# Tuning a nanobody against a Staphylococcus YbgA family protein

Our target was a YbgA family protein from Staphylococcus: MTQRYQIEQLWRQYKYEVLWHDQNSYNKIRETMKQNPTYGDIASLISYALTLKPTEGSIINAYDHMWGYFKKIRSSSENEFQKSLKYQFQQHKIDETYLLEFLKSMACFYNVDYIKQSSIIKNLK

We started from this nanobody, numbered sequentially along the chain: QVQLQESGGGLVAAGGSLRLSCAASGNISRFRFVGWYRQAPGKERELVASIFSESLTFYADSVKGRFTISRDNAKNTVYLAMASLKPEDTAVYYCAANRRILSLEDLEAGEGYDYWGQGTQVTVSS

Everything we say about binding comes from predicted structures, and nothing was measured.

## 1. F33V+L56R

This mutant was predicted to bind far worse than its parent, the best design so far. In the parent, F33 of CDR1 lay against the target's F81, and L56 of CDR2 against its Y98, E101 and F102. With a smaller side chain at one site and a charge at the other, the mutant found no reliable pose.

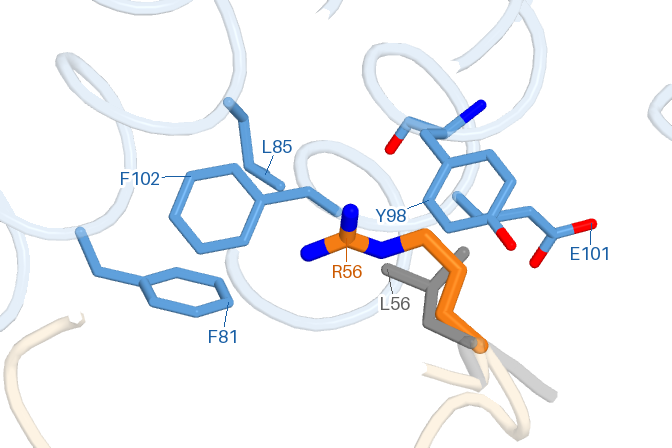
L56R, overlaid on the parent's pose near target Y98, E101 and F102, with the old side chain gray, the new one orange and target residues blue. Dashes in these pictures mark polar contacts in a single prediction; the text goes by what most predictions agree on, which may be fewer bonds.

## 2. R32I+F33K

The calculation disfavored these CDR1 mutations. R32 had rested on the target's F109, and F33 on its F81. No dependable pose emerged, but we might suspect the lysine, a poor substitute for a ring in a greasy contact.

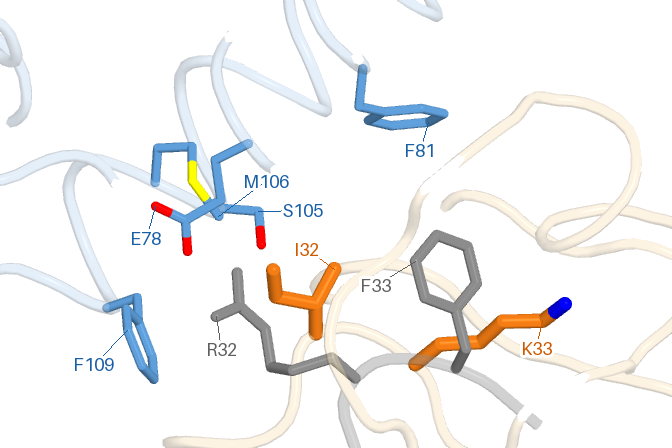
R32I+F33K near target F81, M106 and F109.

## 3. F33Y+L56Y

Two tyrosines brought a large predicted loss and an uncertain pose. Each put a hydroxyl into a contact with the target's aromatics, F81 for position 33, and Y98 and F102 for position 56. Burying a hydroxyl without a partner is costly, which might explain it.

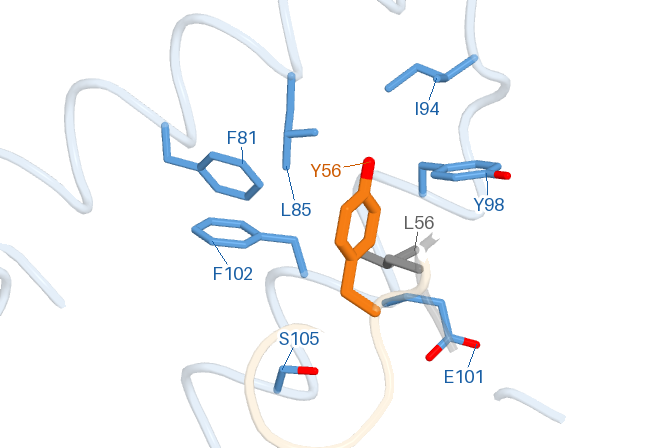
L56Y near target Y98, E101 and F102.

## 4. F58L+I101T

This pair was expected to hurt badly. F58 of CDR2 had covered the target's F81, L85 and Y98, while I101 of CDR3 met its E78 and F81. Both mutations removed nonpolar surface around F81, a plausible reason that no convincing pose remained.

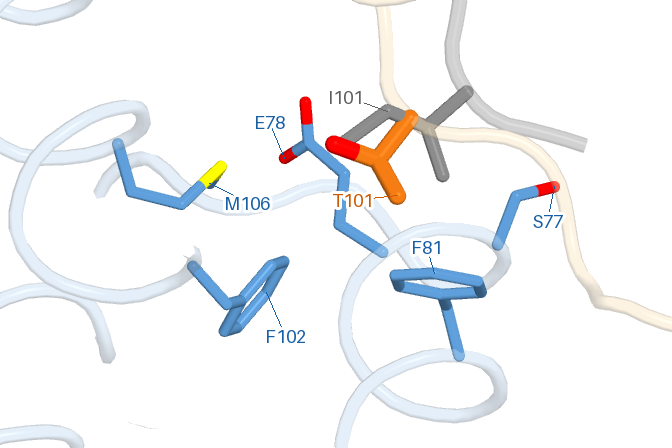
I101T near target E78, F81 and M106.

## 5. L56V+S103Q

Here the prediction was for worse binding. The shorter valine may have struggled to reach the target's Y98, E101 and F102, while glutamine added bulk where S103 of CDR3 had only grazed the target's E80. Without a trustworthy pose, we could not separate the two.

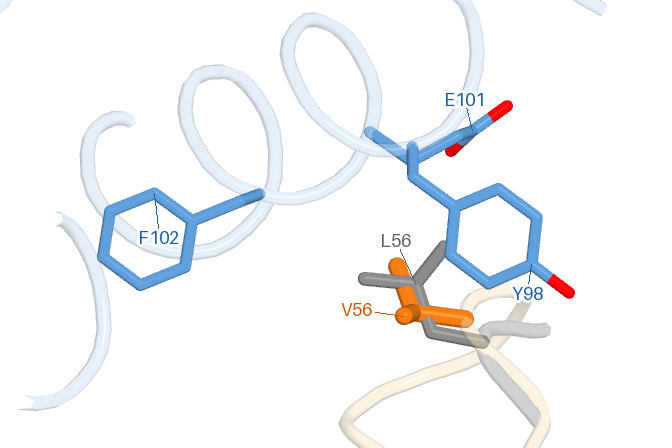
L56V near target Y98, E101 and F102.

## 6. R32M+L104M

Two methionines gave a predicted gain, and this mutant became the parent. M32 kept arginine's contact with the target's F109 and added M106. In CDR3, M104 kept leucine's contact with the target's S84 and added F81. The nanobody's I101 also reached target M106. Methionine is flexible and nonpolar, so either may have settled more closely onto this hydrophobic surface.

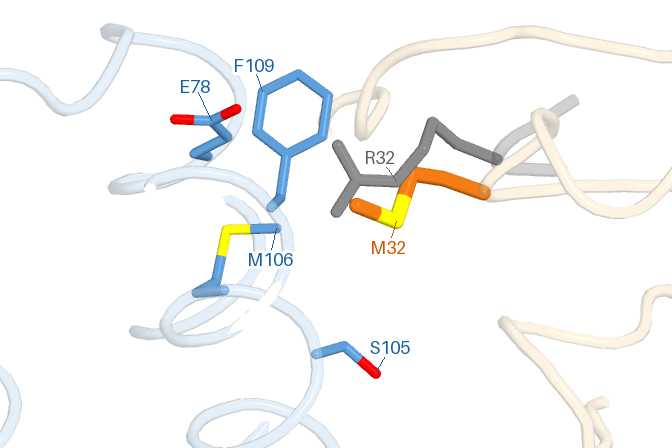
R32M near target M106 and F109.

## 7. F52I+I101F

These mutations were predicted to be harmful. In CDR2, F52 had lain on the target's F102 and S105, but isoleucine touched only F81. The new ring at 101 picked up those abandoned residues while keeping E78, F81 and M106. The nanobody's S55 gained a hydrogen bond to target E101, and L56 lost touch with that glutamate. Notice that covering the same residues from another loop apparently did not compensate.

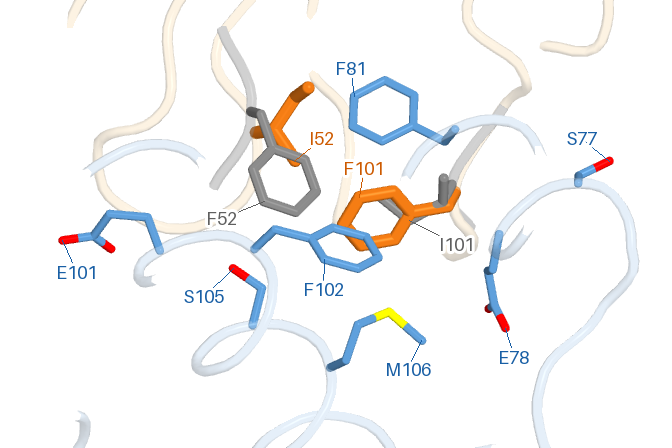
F52I+I101F near target F81, F102, S105 and M106.

## 8. I101V+S103T

The calculation favored this pair, and we carried both forward. V101 still met the target's E78, F81 and M106, and T103 met its S77, as serine had in the parent. The new contact lay elsewhere, a hydrogen bond from the nanobody's S55 to target E101. That bond had also appeared in the disfavored mutant 7, so a subtly better CDR3 fit may have mattered more.

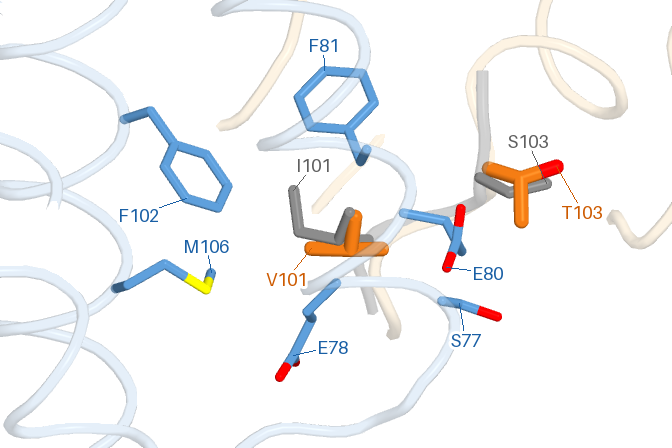
I101V+S103T near target S77, E78, F81 and M106.

## 9. L102K+L107S

This mutant was predicted to bind much worse. Both CDR3 leucines had merely brushed the target, L102 at S77 and F81, and L107 at F81. Yet the polar replacements left no credible pose. Such light contacts hardly explain that, so perhaps one or both leucines supported the loop's shape.

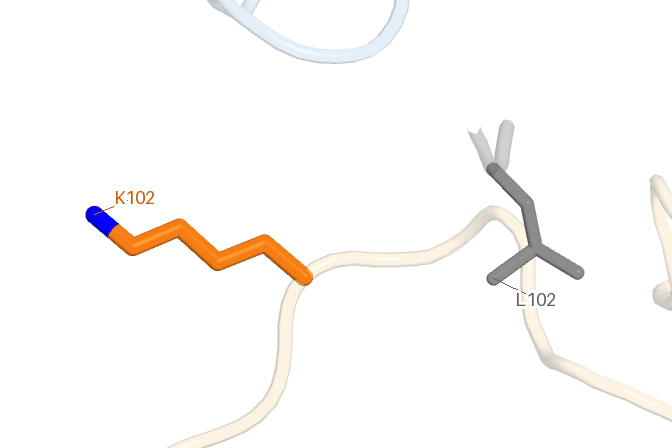
L102K overlaid on the parent's pose, with no target residue close enough to draw.

## 10. F52L+S55Y

This CDR2 pair was expected to hurt. L52 kept the target's F102 and S105, traded M106 for F81, and made a backbone hydrogen bond to S105. Y55 gave up serine's bond to target E101 and lay on K104, S105 and C108, while the nanobody's S53 also met S105. But T57 lost its backbone bond to target Y98, and V101 lost target M106. The new contacts seem to have come at the expense of better ones.

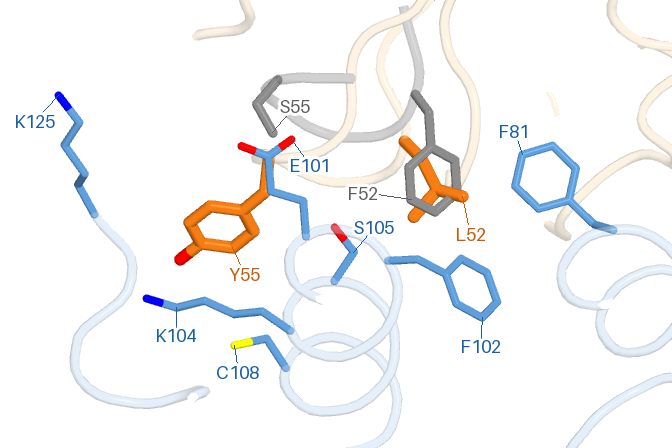
F52L+S55Y near target E101, F102, K104, S105 and C108.

## 11. R30S+E105T

These mutations were predicted to be helpful, giving us a new parent. Neither position 30 in CDR1 nor 105 in CDR3 touched the target consistently, before or after. The nanobody's F52 did gain the target's F81. Removing two charged side chains may have let the loops settle differently, but the contacts offered little explanation.

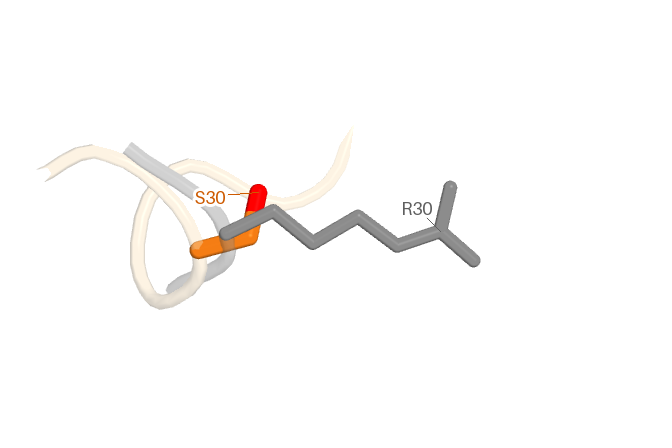
R30S, with no target residue close enough to draw.

## 12. F52L+F58L

Replacing both CDR2 rings with leucine produced a predicted loss. L52 held the target's F81 and F102 but lost S105, and L58 held F81 and Y98 but lost L85. The nanobody's S53 also lost its hydrogen bond to target S105. Leucine kept the greasy character but probably lacked the breadth of a ring.

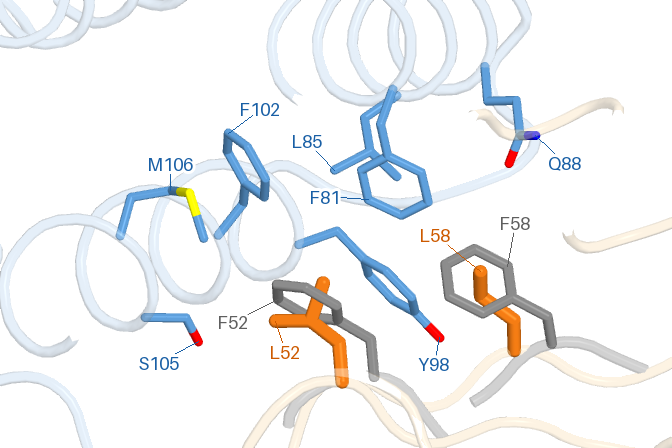
F52L+F58L near target F81, L85, Y98, F102 and S105.

## 13. F52L+T57R

This combination was predicted to be harmless but no improvement, so the parent stayed. L52 retained only the target's F81, losing F102 and S105, and the nanobody's M32 lost target M106. R57 preserved the bond to target Y98, which makes sense for a bond made by the backbone. So either F52L cost little here, or the arginine offset it.

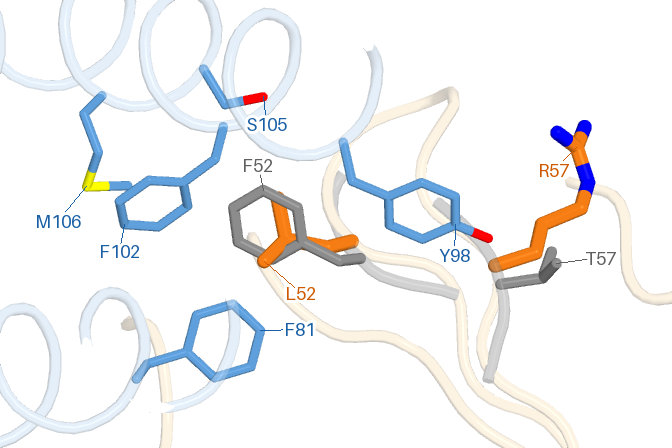
F52L+T57R near target F81, Y98, F102 and S105.

## 14. M104L+T105E

Restoring two starting residues in CDR3 was disfavored by the calculation. L104 kept the target's S84 but no longer reached F81, and the nanobody's F52 lost F81 too. Position 105 still made no lasting contact. This fitted the idea that covering F81 matters, though we could not tell which reversal was responsible.

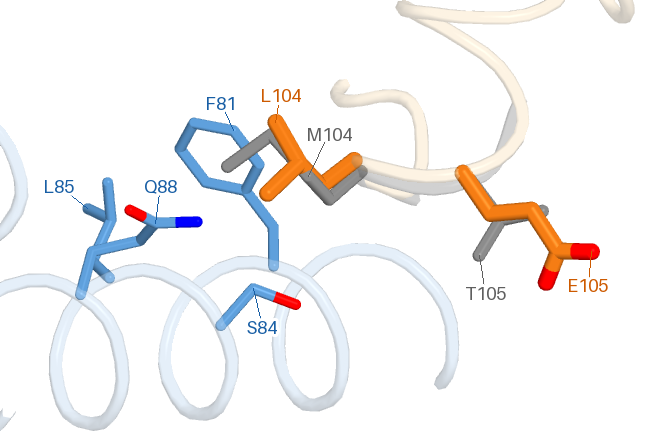
M104L+T105E near target F81, S84 and L85.

## 15. F33L+L107N

The predicted loss here was large, with no reliable pose. F33 had pressed against the target's F81, and L107 had skimmed it. Every replacement of F33 so far had fared poorly, suggesting a need for phenylalanine. But each came with a second mutation, and L107 had also been changed in mutant 9.

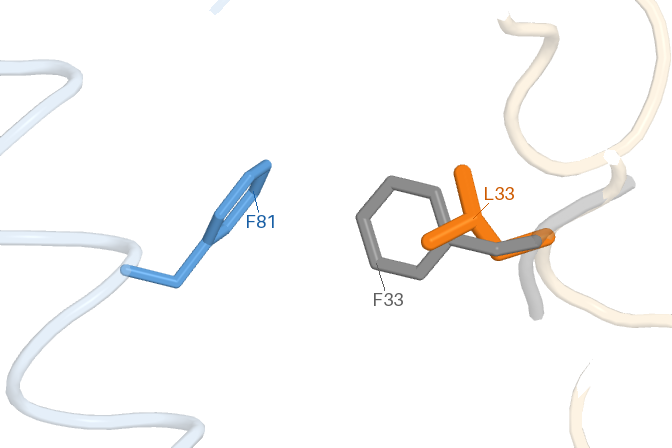
F33L overlaid on the parent's pose beside target F81.

## 16. L56F+T57D

Predicted binding was essentially unchanged, and we kept the parent. F56 retained the target's Y98 and E101 and added F81 and L85, while the nanobody's S55 came to rest on E101. In exchange, D57 lost the backbone bond to target Y98 and F58 lost its contact there. Gains and losses may have cancelled. Evidently position 56 could hold a ring, so size alone was unlikely to explain mutant 3.

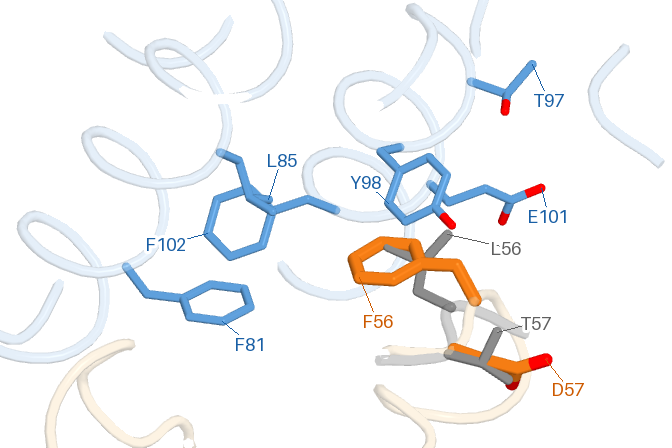
L56F+T57D near target F81, L85, Y98 and E101.

## 17. S53G+V101F

This mutant was expected to bind far worse, and its pose was unresolved. In CDR2, glycine removed the hydroxyl from S53, which had hydrogen-bonded to the target's S105. Phenylalanine added bulk where V101 had fitted against the target's E78, F81 and M106. The ring had found room in mutant 7, but there the neighboring position 52 was smaller, so crowding was possible here.

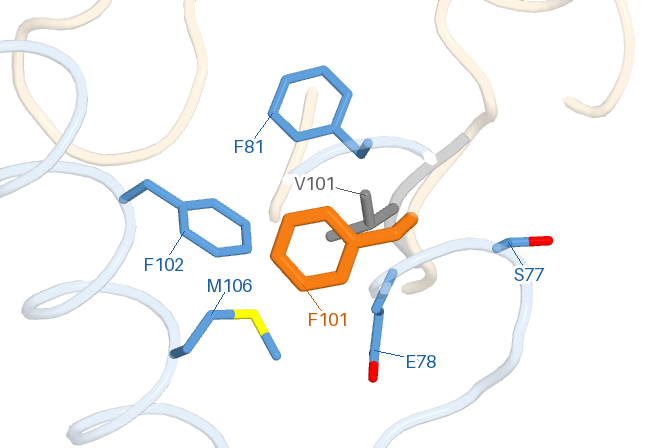
V101F near target E78, F81, F102 and M106.

## What this target wants from a binder

The best design was mutant 11, carrying R30S+R32M+I101V+S103T+L104M+E105T. It was predicted to bind far better than the start, with a confidently modelled interface.

Its sequence was: QVQLQESGGGLVAAGGSLRLSCAASGNISSFMFVGWYRQAPGKERELVASIFSESLTFYADSVKGRFTISRDNAKNTVYLAMASLKPEDTAVYYCAANRRVLTMTDLEAGEGYDYWGQGTQVTVSS

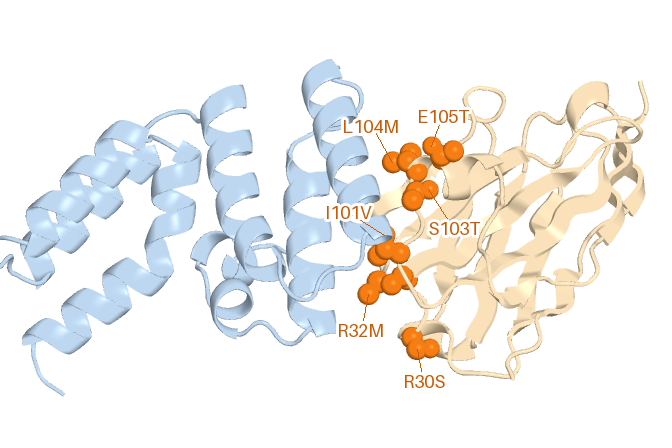
The final complex, with the target pale blue, the nanobody pale orange and side chains that differ from the start as orange spheres.

The predictions favored nonpolar cover for the target's helical face, above all F81, which met the nanobody's F33, F52, F58, V101 and M104. They favored phenylalanine at 33 and 58 and, less firmly, at 52. Methionine suited 32 and 104, a compact valine suited 101, and 56 accepted leucine or phenylalanine against the target's Y98.

Polar contacts completed the modelled interface. The nanobody's S53 bonded to target S105, its T57 backbone bonded to Y98, and its T103 rested on S77. Its R100, never mutated, formed a salt bridge with the target's E78, lay on F109 and hydrogen-bonded to Y110. Outside the interface, the favored design had small, neutral residues at 30 and 105.

Because mutations came in pairs, these preferences remain inferences. With that caution, the predictions favored avoiding polar or charged replacements at nanobody positions 33, 56, 102 and 107, a bulky ring at 101, and smaller side chains at 33 and 58.